# Editing a minibinder against a DUF550 domain protein

The target is a DUF550 domain-containing protein from Flavobacteriaceae.

Target sequence: MDSINFHKVINWQRETFRHATALSKIAHLKQELEELEADIKEDKDSRLEFADCFILLFGAAECEGMTYSSIQMCIENKMEINYNRKWGDPDENGVVNHIK

Starting minibinder: SVRAALRELLSATDRFMERTAREIGAVEAALAAAGEEEREALEEERESLRRRLEQLRADREMFERSRPSIEANPEMFQGLRDDAEYFDERLRQ

In silico complex, binder last:
Amino acid sequence: MDSINFHKVINWQRETFRHATALSKIAHLKQELEELEADIKEDKDSRLEFADCFILLFGAAECEGMTYSSIQMCIENKMEINYNRKWGDPDENGVVNHIK
Amino acid sequence: SVRAALRELLSATDRFMERTAREIGAVEAALAAAGEEEREALEEERESLRRRLEQLRADREMFERSRPSIEANPEMFQGLRDDAEYFDERLRQ
Repeated sequence: MDSINFHKVINWQRETFRHATALSKIAHLKQELEELEADIKEDKDSRLEFADCFILLFGAAECEGMTYSSIQMCIENKMEINYNRKWGDPDENGVVNHIK
Repeated sequence: SVRAALRELLSATDRFMERTAREIGAVEAALAAAGEEEREALEEERESLRRRLEQLRADREMFERSRPSIEANPEMFQGLRDDAEYFDERLRQ
């Protein structure tokens, strides 16, 4: 996704859901994550549910004042931090956390 | 150039921060006159605008700190003018 397409998606969301807030988009995202998890567990095609989740999260970030370049820079900064961390073993759900 | 694009984004961010601050002032004035029915919605709006202003300040600081990295990698940061234009579009609404 480039910046032009990102802004097209954001403008559509703002025009269509004029009263949505970051928190309302997070609440909706929680519902979509449940659907995504169910699709994966049932071996269903989950690609459109992944897209829904990305779109909602981008929209929530924009509601909080972030833009395309802000999100990009935050990811770059986070990856630099992650490259310098040590990581533990997977837990029972396969989740790996950093070692403090 | 990427330097010019970053300058445009920072300038647009400053304008959007100024508008956000004015919107907070308007909500605070409305709260001073609000009855009980309007109060909760106005308080939520004020808090949302305050969070937006804090995030805009944080982004501005992040871009200033990241200036050397951005200038060294112009191909990675091709969206800066698009973001500046987006803020200006929001200001016209």

All structures and binding effects described here are predicted by computation, and none has been measured.

## Round 1: Y86→H/Q93→E

Once Y86→H/Q93→E is introduced, the design is predicted to become a tighter binder. In the binder's third helix, Y86 lies against the target's H7, I10 and E62 and hydrogen-bonds to E62. The smaller histidine keeps all of this except the I10 contact. At the binder's C-terminus, glutamate turns a hydrogen bond with the target's R14 into a salt bridge, although it also sits near the target's like-charged E15. Binder M62 loses contact with target S70. This round alone cannot assign the credit, and both edits are carried forward.

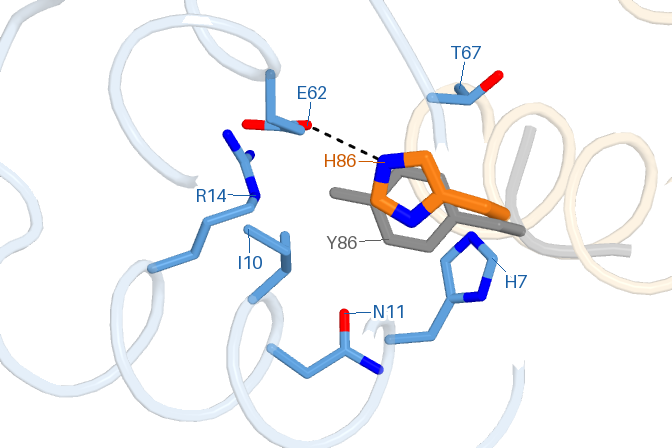
Y86→H near target H7, I10, N11, R14, E62 and T67, with the old side chain gray, the new one orange and target residues blue. The close-ups each come from a single predicted structure, whose polar contacts are dashed; the discussion ignores those that don't recur across predictions.

## Round 2: D82→L

There is reason to expect that D82→L makes binding much weaker. D82, in the third helix, rests against the target's S3 and hydrogen-bonds to it. With leucine, the complex cannot be modelled with confidence. Leucine is similar in shape but has no polar atoms in its side chain, which suggests that this spot needs a hydrogen-bonding partner. D82 stays.

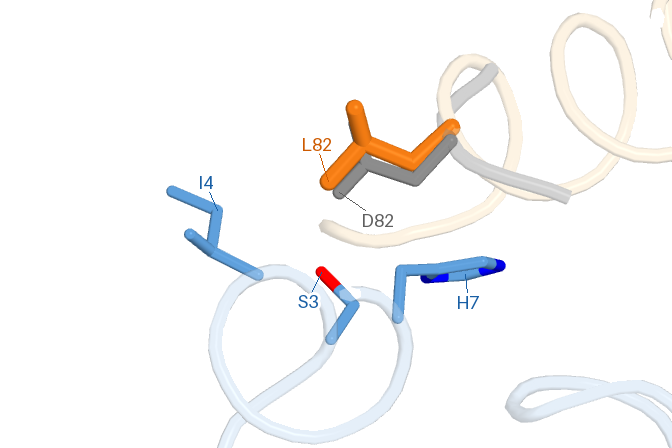
D82→L beside target S3, I4 and H7.

## Round 3: F77→E

Relative to the best design so far, F77→E gives a better predicted binder. The phenylalanine, in the third helix, lies on the target's Q72 and M73, whereas glutamate makes no lasting contact. Binder M76 trades a backbone hydrogen bond to target Q72 for contact with M73, and binder D59 and M62 settle against target S70. Removing the bulky ring may let these other residues seat better. The edit is kept.

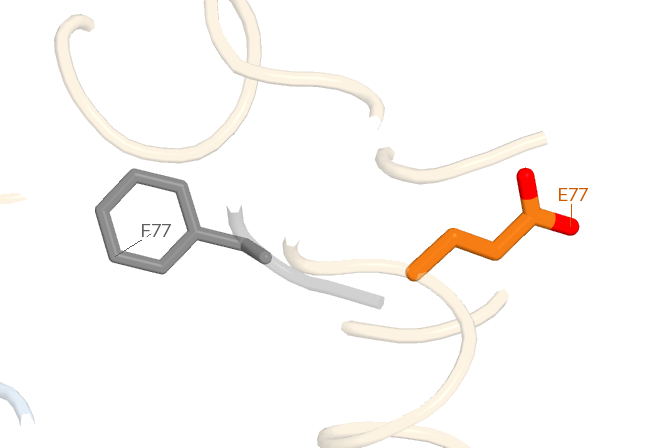
F77→E, with the old binder laid onto the new pose and no target residue near enough to draw.

## Round 4: R50→K

With R50→K, predicted binding stays about where it is. Neither side chain makes a persistent contact with the target from this position in the second helix, and the positive charge is preserved, so little change is to be expected. The design retains R50.

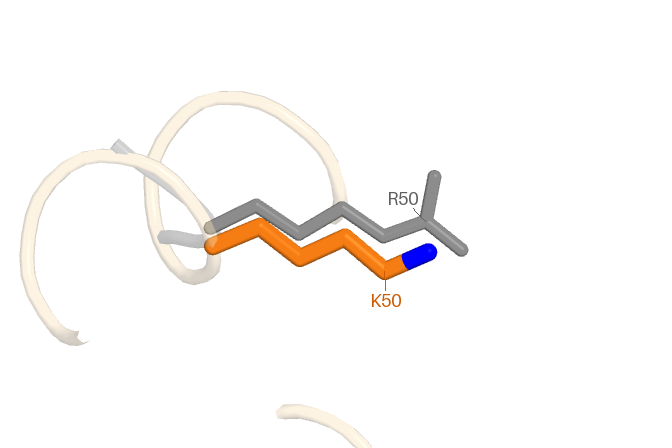
R50→K, with no target residue close enough to show.

## Round 5: L56→T/D59→M

After L56→T/D59→M, the binder is predicted to hold the target far more loosely than the best design so far does. Both positions are in the second helix. L56 covers the target's loop residue G65, which the shorter threonine no longer engages. D59 hydrogen-bonds to target S70, while methionine gives up that bond and leans on T67. Binder R52 and H86 also lose their packing against target E64 and E62, respectively, although binder G79 gains a backbone hydrogen bond to target S69. Either edit could be responsible, and neither is kept.

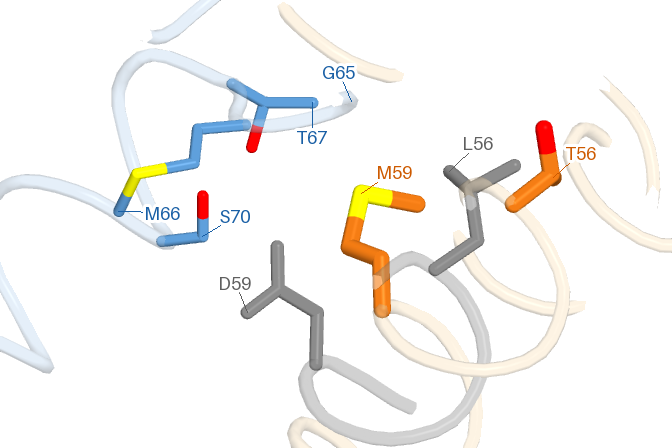
L56→T/D59→M near target G65, M66, T67 and S70.

## Round 6: E93→Q

Consider next E93→Q, which leaves predicted binding essentially unchanged. This reversal at the C-terminus replaces the salt bridge to the target's R14 with a neutral hydrogen bond. A chain end tends to be mobile and exposed to water, where a charge pair may add little. By inference, H86 is the likelier source of the gain in round 1. E93 remains.

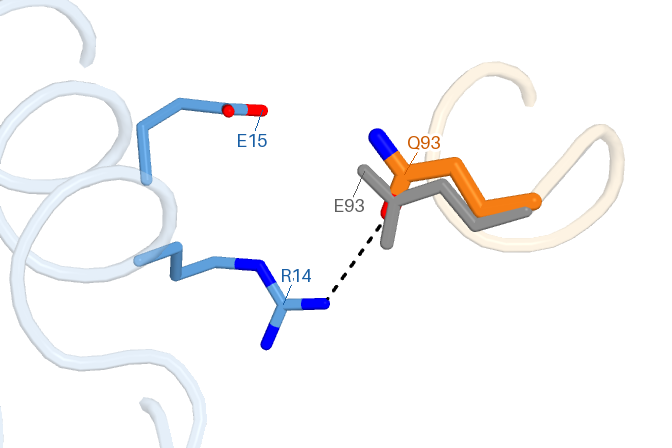
E93→Q beside target R14 and E15.

## Round 7: Q78→N

Once Q78→N is introduced, the modelled binder is neither appreciably tighter nor weaker. Both amides only graze the target's S3 from the third helix, so shortening the side chain seems to matter little. Q78 stays.

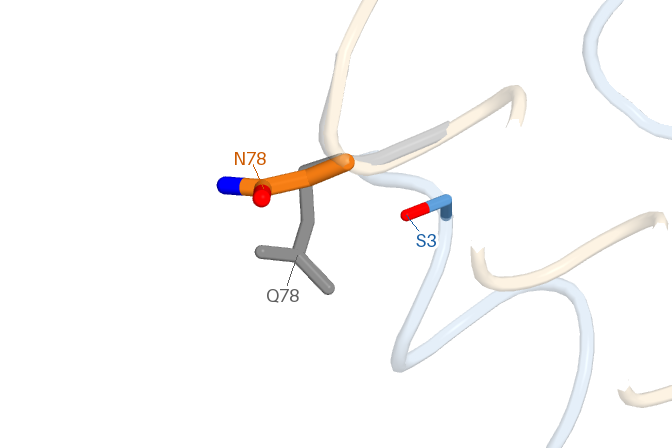
Q78→N near target S3.

## Round 8: R52→N

There is reason to expect that R52→N greatly weakens binding. From the second helix, R52 hydrogen-bonds to the backbone of the target's C63 and lies along E64. These residues end a target helix, where exposed carbonyls generally welcome a positively charged donor. Asparagine, short and neutral, only brushes C63, E64 and G65.

The effects spread: binder L56, F63 and H86 lose their packing on target G65, M73 and E62, respectively, while binder G79 gains a backbone hydrogen bond to target S69. The arginine probably helps set the position of the whole helix, and it is retained.

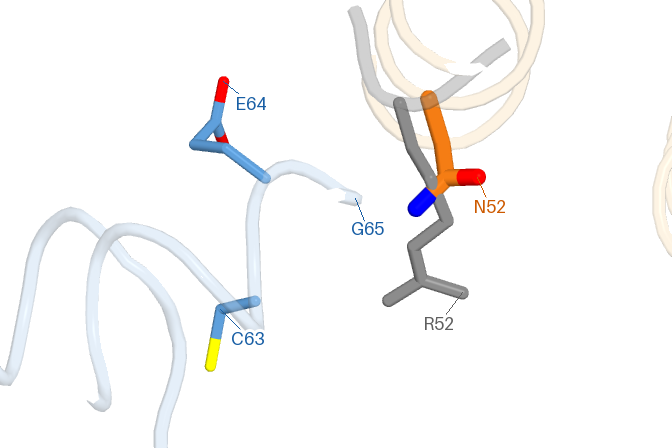
R52→N beside target C63, E64 and G65.

## Round 9: R51→E

Relative to the best design so far, R51→E makes a poorer predicted binder. R51, in the second helix, forms a salt bridge with the target's E64. Glutamate puts a negative charge beside that carboxylate, and the switch from attraction to repulsion plausibly explains the loss. R51 stays.

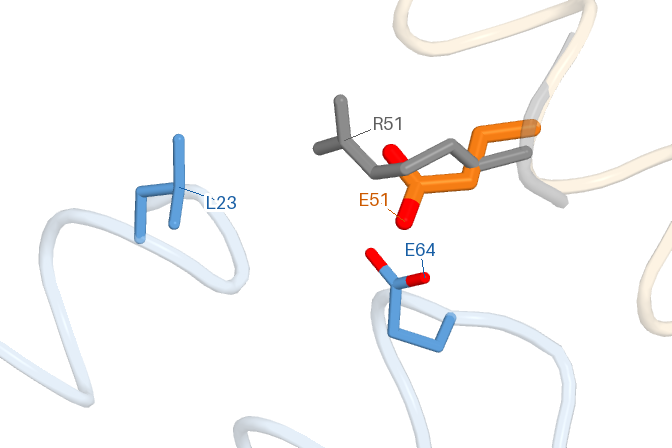
R51→E near target L23 and E64.

## Round 10: L80→V

With L80→V, predicted binding falls steeply. L80, in the third helix, makes only glancing contact with the target's S69, yet the valine variant yields no reliable model of the complex. So light a contact does not explain the result. Valine branches at its β-carbon and suits helices less well than leucine, so it may disturb the binder's own structure. The edit is discarded.

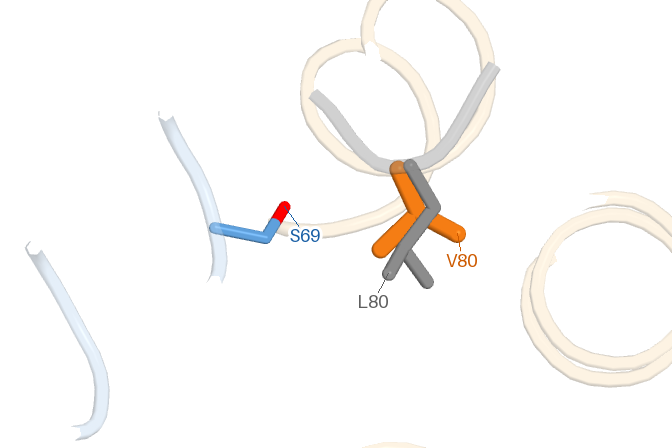
L80→V near target S69.

## Round 11: L80→I

After L80→I, the binder is expected to hold on more loosely than the best design so far. This is despite a backbone hydrogen bond to the target's S69, where leucine only skims it. Isoleucine shares valine's branching but keeps leucine's volume, and its predicted penalty is smaller. Together the variants suggest that both shape and size matter here. L80 is retained.

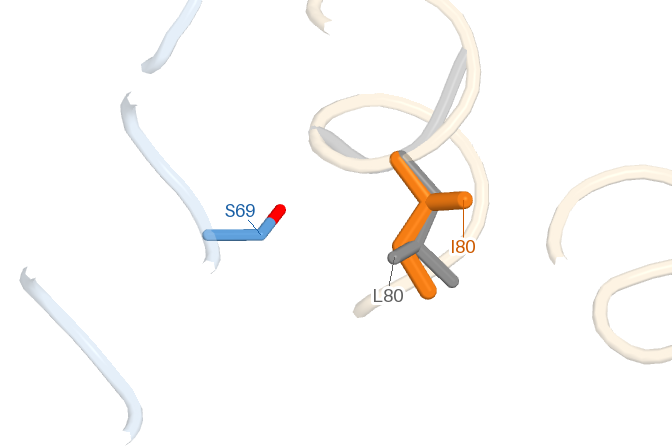
L80→I near target S69.

## Round 12: R51→W/E89→L

Now take R51→W/E89→L, which is predicted to hurt binding badly. Tryptophan cannot form R51's salt bridge with the target's E64, and leucine replaces a third-helix glutamate that just reaches target N11. No dependable pose emerges. Losing the positive charge fits round 9, but the larger drop could reflect the bulky ring, the leucine or both. Neither edit is kept.

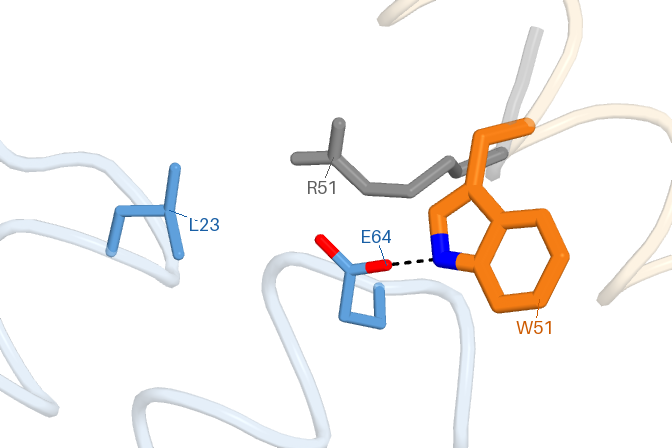
R51→W near target L23 and E64.

## Round 13: S66→I/Q78→S

Once S66→I/Q78→S is introduced, the design is predicted to become a much weaker binder. In the second helix, isoleucine presses on the target's M73, which serine scarcely reaches, but binder F63 and I70 both lose their hold on that methionine. Position 78 grazes target S3 before and after. The branched isoleucine may crowd out its neighbours, although its effect is not isolated. Both edits are dropped.

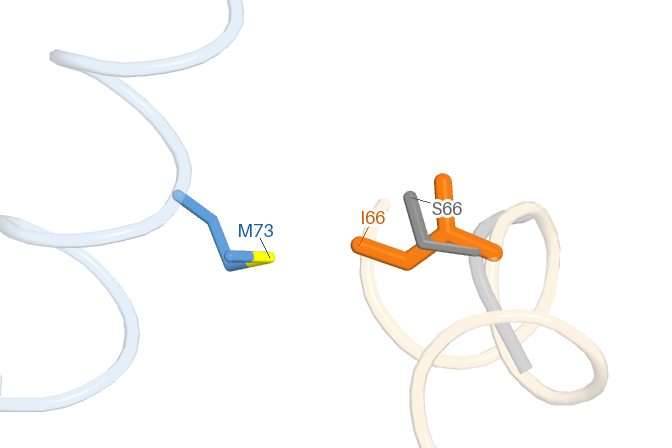
S66→I beside target M73.

## Round 14: S66→Q

There is reason to expect that S66→Q makes binding stronger. Where serine only brushes the target's M73, glutamine lies against it and extends to hydrogen-bond with target N77. No neighbouring contact is lost. A flexible stem with a polar tip seems well matched to a methionine flanked by an amide. Q66 is carried forward.

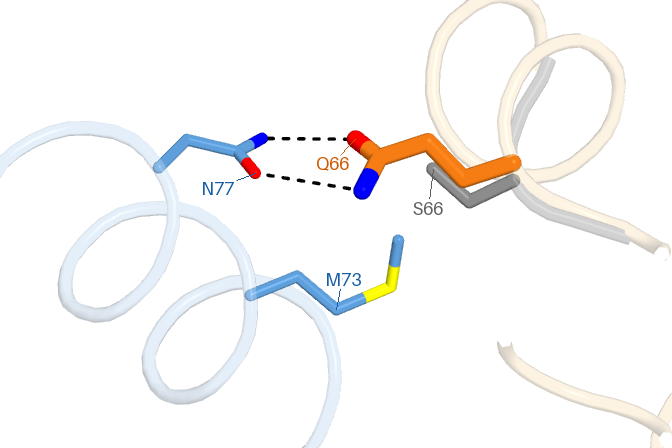
S66→Q beside target M73 and N77.

## Round 15: R52→F/Q66→I

Relative to the best design so far, R52→F/Q66→I gives a far poorer predicted binder. Phenylalanine covers the target's C63, E64 and G65 but cannot make arginine's hydrogen bond to the C63 backbone. Isoleucine still contacts target M73 but forfeits the bond to N77. Binder L56 leaves target G65, and binder F63 and I70 leave M73. These losses echo rounds 8 and 13, so both edits may contribute. Neither is adopted.

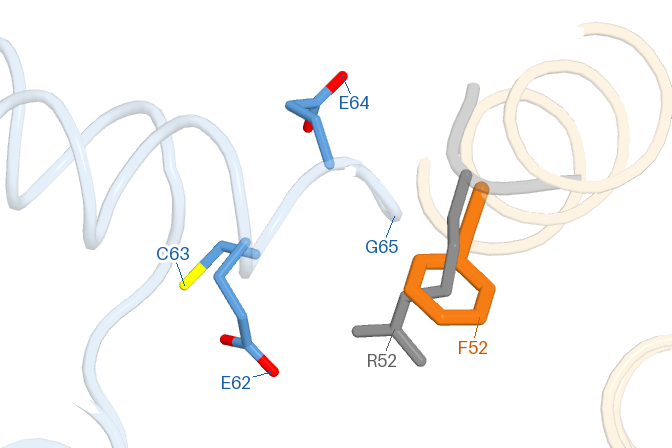
R52→F near target E62, C63, E64 and G65.

## Round 16: L80→P/D82→Y

With L80→P/D82→Y, predicted binding drops sharply. In the best design so far, L80 makes a backbone hydrogen bond to the target's S69, and D82 bonds to target S3. The variant cannot be placed confidently on the target. Proline lacks a backbone NH and tends to disrupt helices, while tyrosine is much bulkier than aspartate. Both positions have already proved sensitive, so either edit might suffice. Both are discarded.

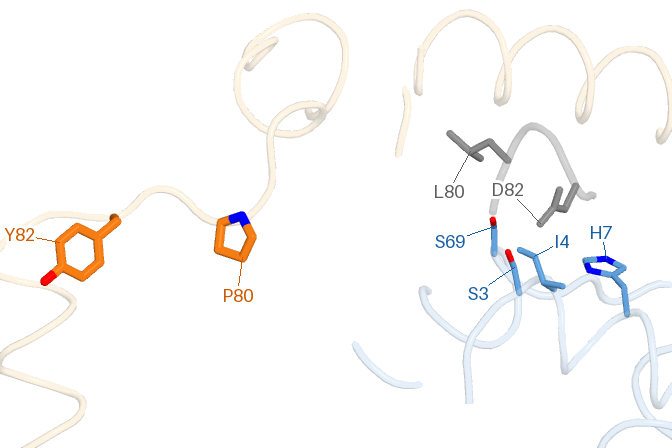
L80→P/D82→Y, with the variant laid onto the earlier design's pose, near target S3, I4, H7 and S69.

## Round 17: Q55→G

After Q55→G, the binder is predicted to hold the target more tightly than the best design so far does. Q55, in the second helix, rests on the target's E64, which glycine hardly reaches. Binder R51 now packs against E64 in addition to forming its salt bridge, so removing the side chain may make room for the arginine. Binder G79 gains a backbone hydrogen bond to target S69, and binder H86 loses its packing on target E62. Those two shifts also occur in rounds 5 and 8, so they are unlikely to explain the gain. G55 is kept.

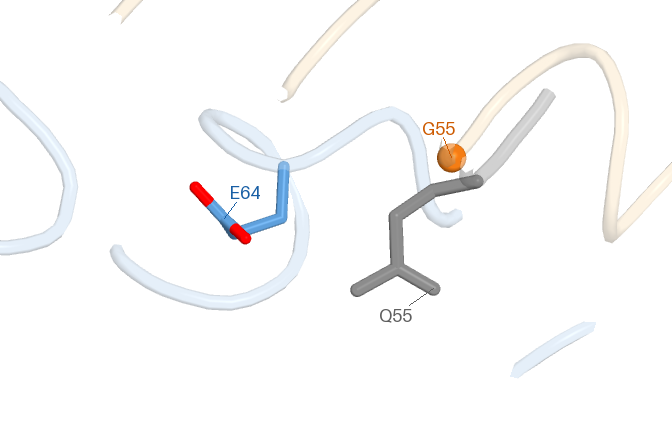
Q55→G beside target E64.

## The resulting design

The best design overall carries Q55→G/S66→Q/F77→E/Y86→H/Q93→E. It is predicted to bind far better than the starting design, and its interface is modelled with confidence.

Final sequence: SVRAALRELLSATDRFMERTAREIGAVEAALAAAGEEEREALEEERESLRRRLEGLRADREMFERQRPSIEANPEMEQGLRDDAEHFDERLRE

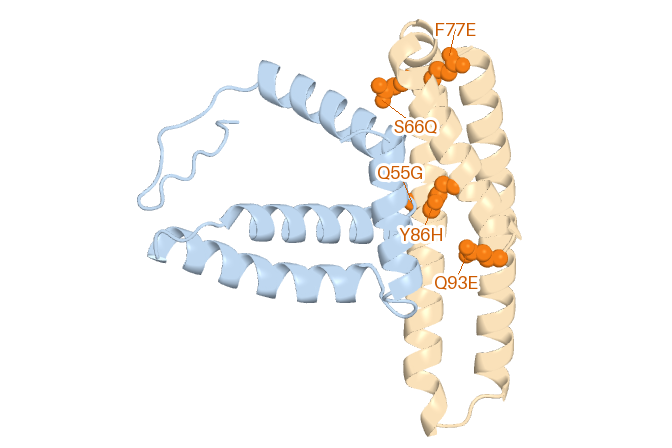
The final complex, with the target pale blue, the binder pale orange and side chains that differ from the start as orange spheres.

## What this target wants from a binder

Along the binder's second helix, the predictions favor long, positively charged side chains at 51 and 52, facing the target's E64 and the backbone of C63, with glycine leaving space at 55. They support keeping L56 over target G65 and D59 bonded to target S70, although these two were only changed together. Target M73 gathers the binder's M62, F63, I70 and M76, and glutamine at 66 joins them while reaching target N77.

Along the third helix, the favored contacts are largely polar: binder D82 with target S3, the backbone of binder G79 and L80 with target S69, and binder H86 with target E62. Binder D83 bonds to target H7, T67, Y68 and S69, binder F87 rests on target T67, and binder R90 pairs with target E62, although these three binder positions were never varied. Glutamate is preferred to phenylalanine at 77, while the conservative swaps at 50, 78 and 93 make little predicted difference.

The predictions argue against a negative charge at binder position 51, a short or aromatic replacement at 52, and β-branched residues at 80 and probably 66. Above all, they discourage trading a well-placed polar side chain for a hydrophobic one, or adding a contact that displaces those of its neighbours.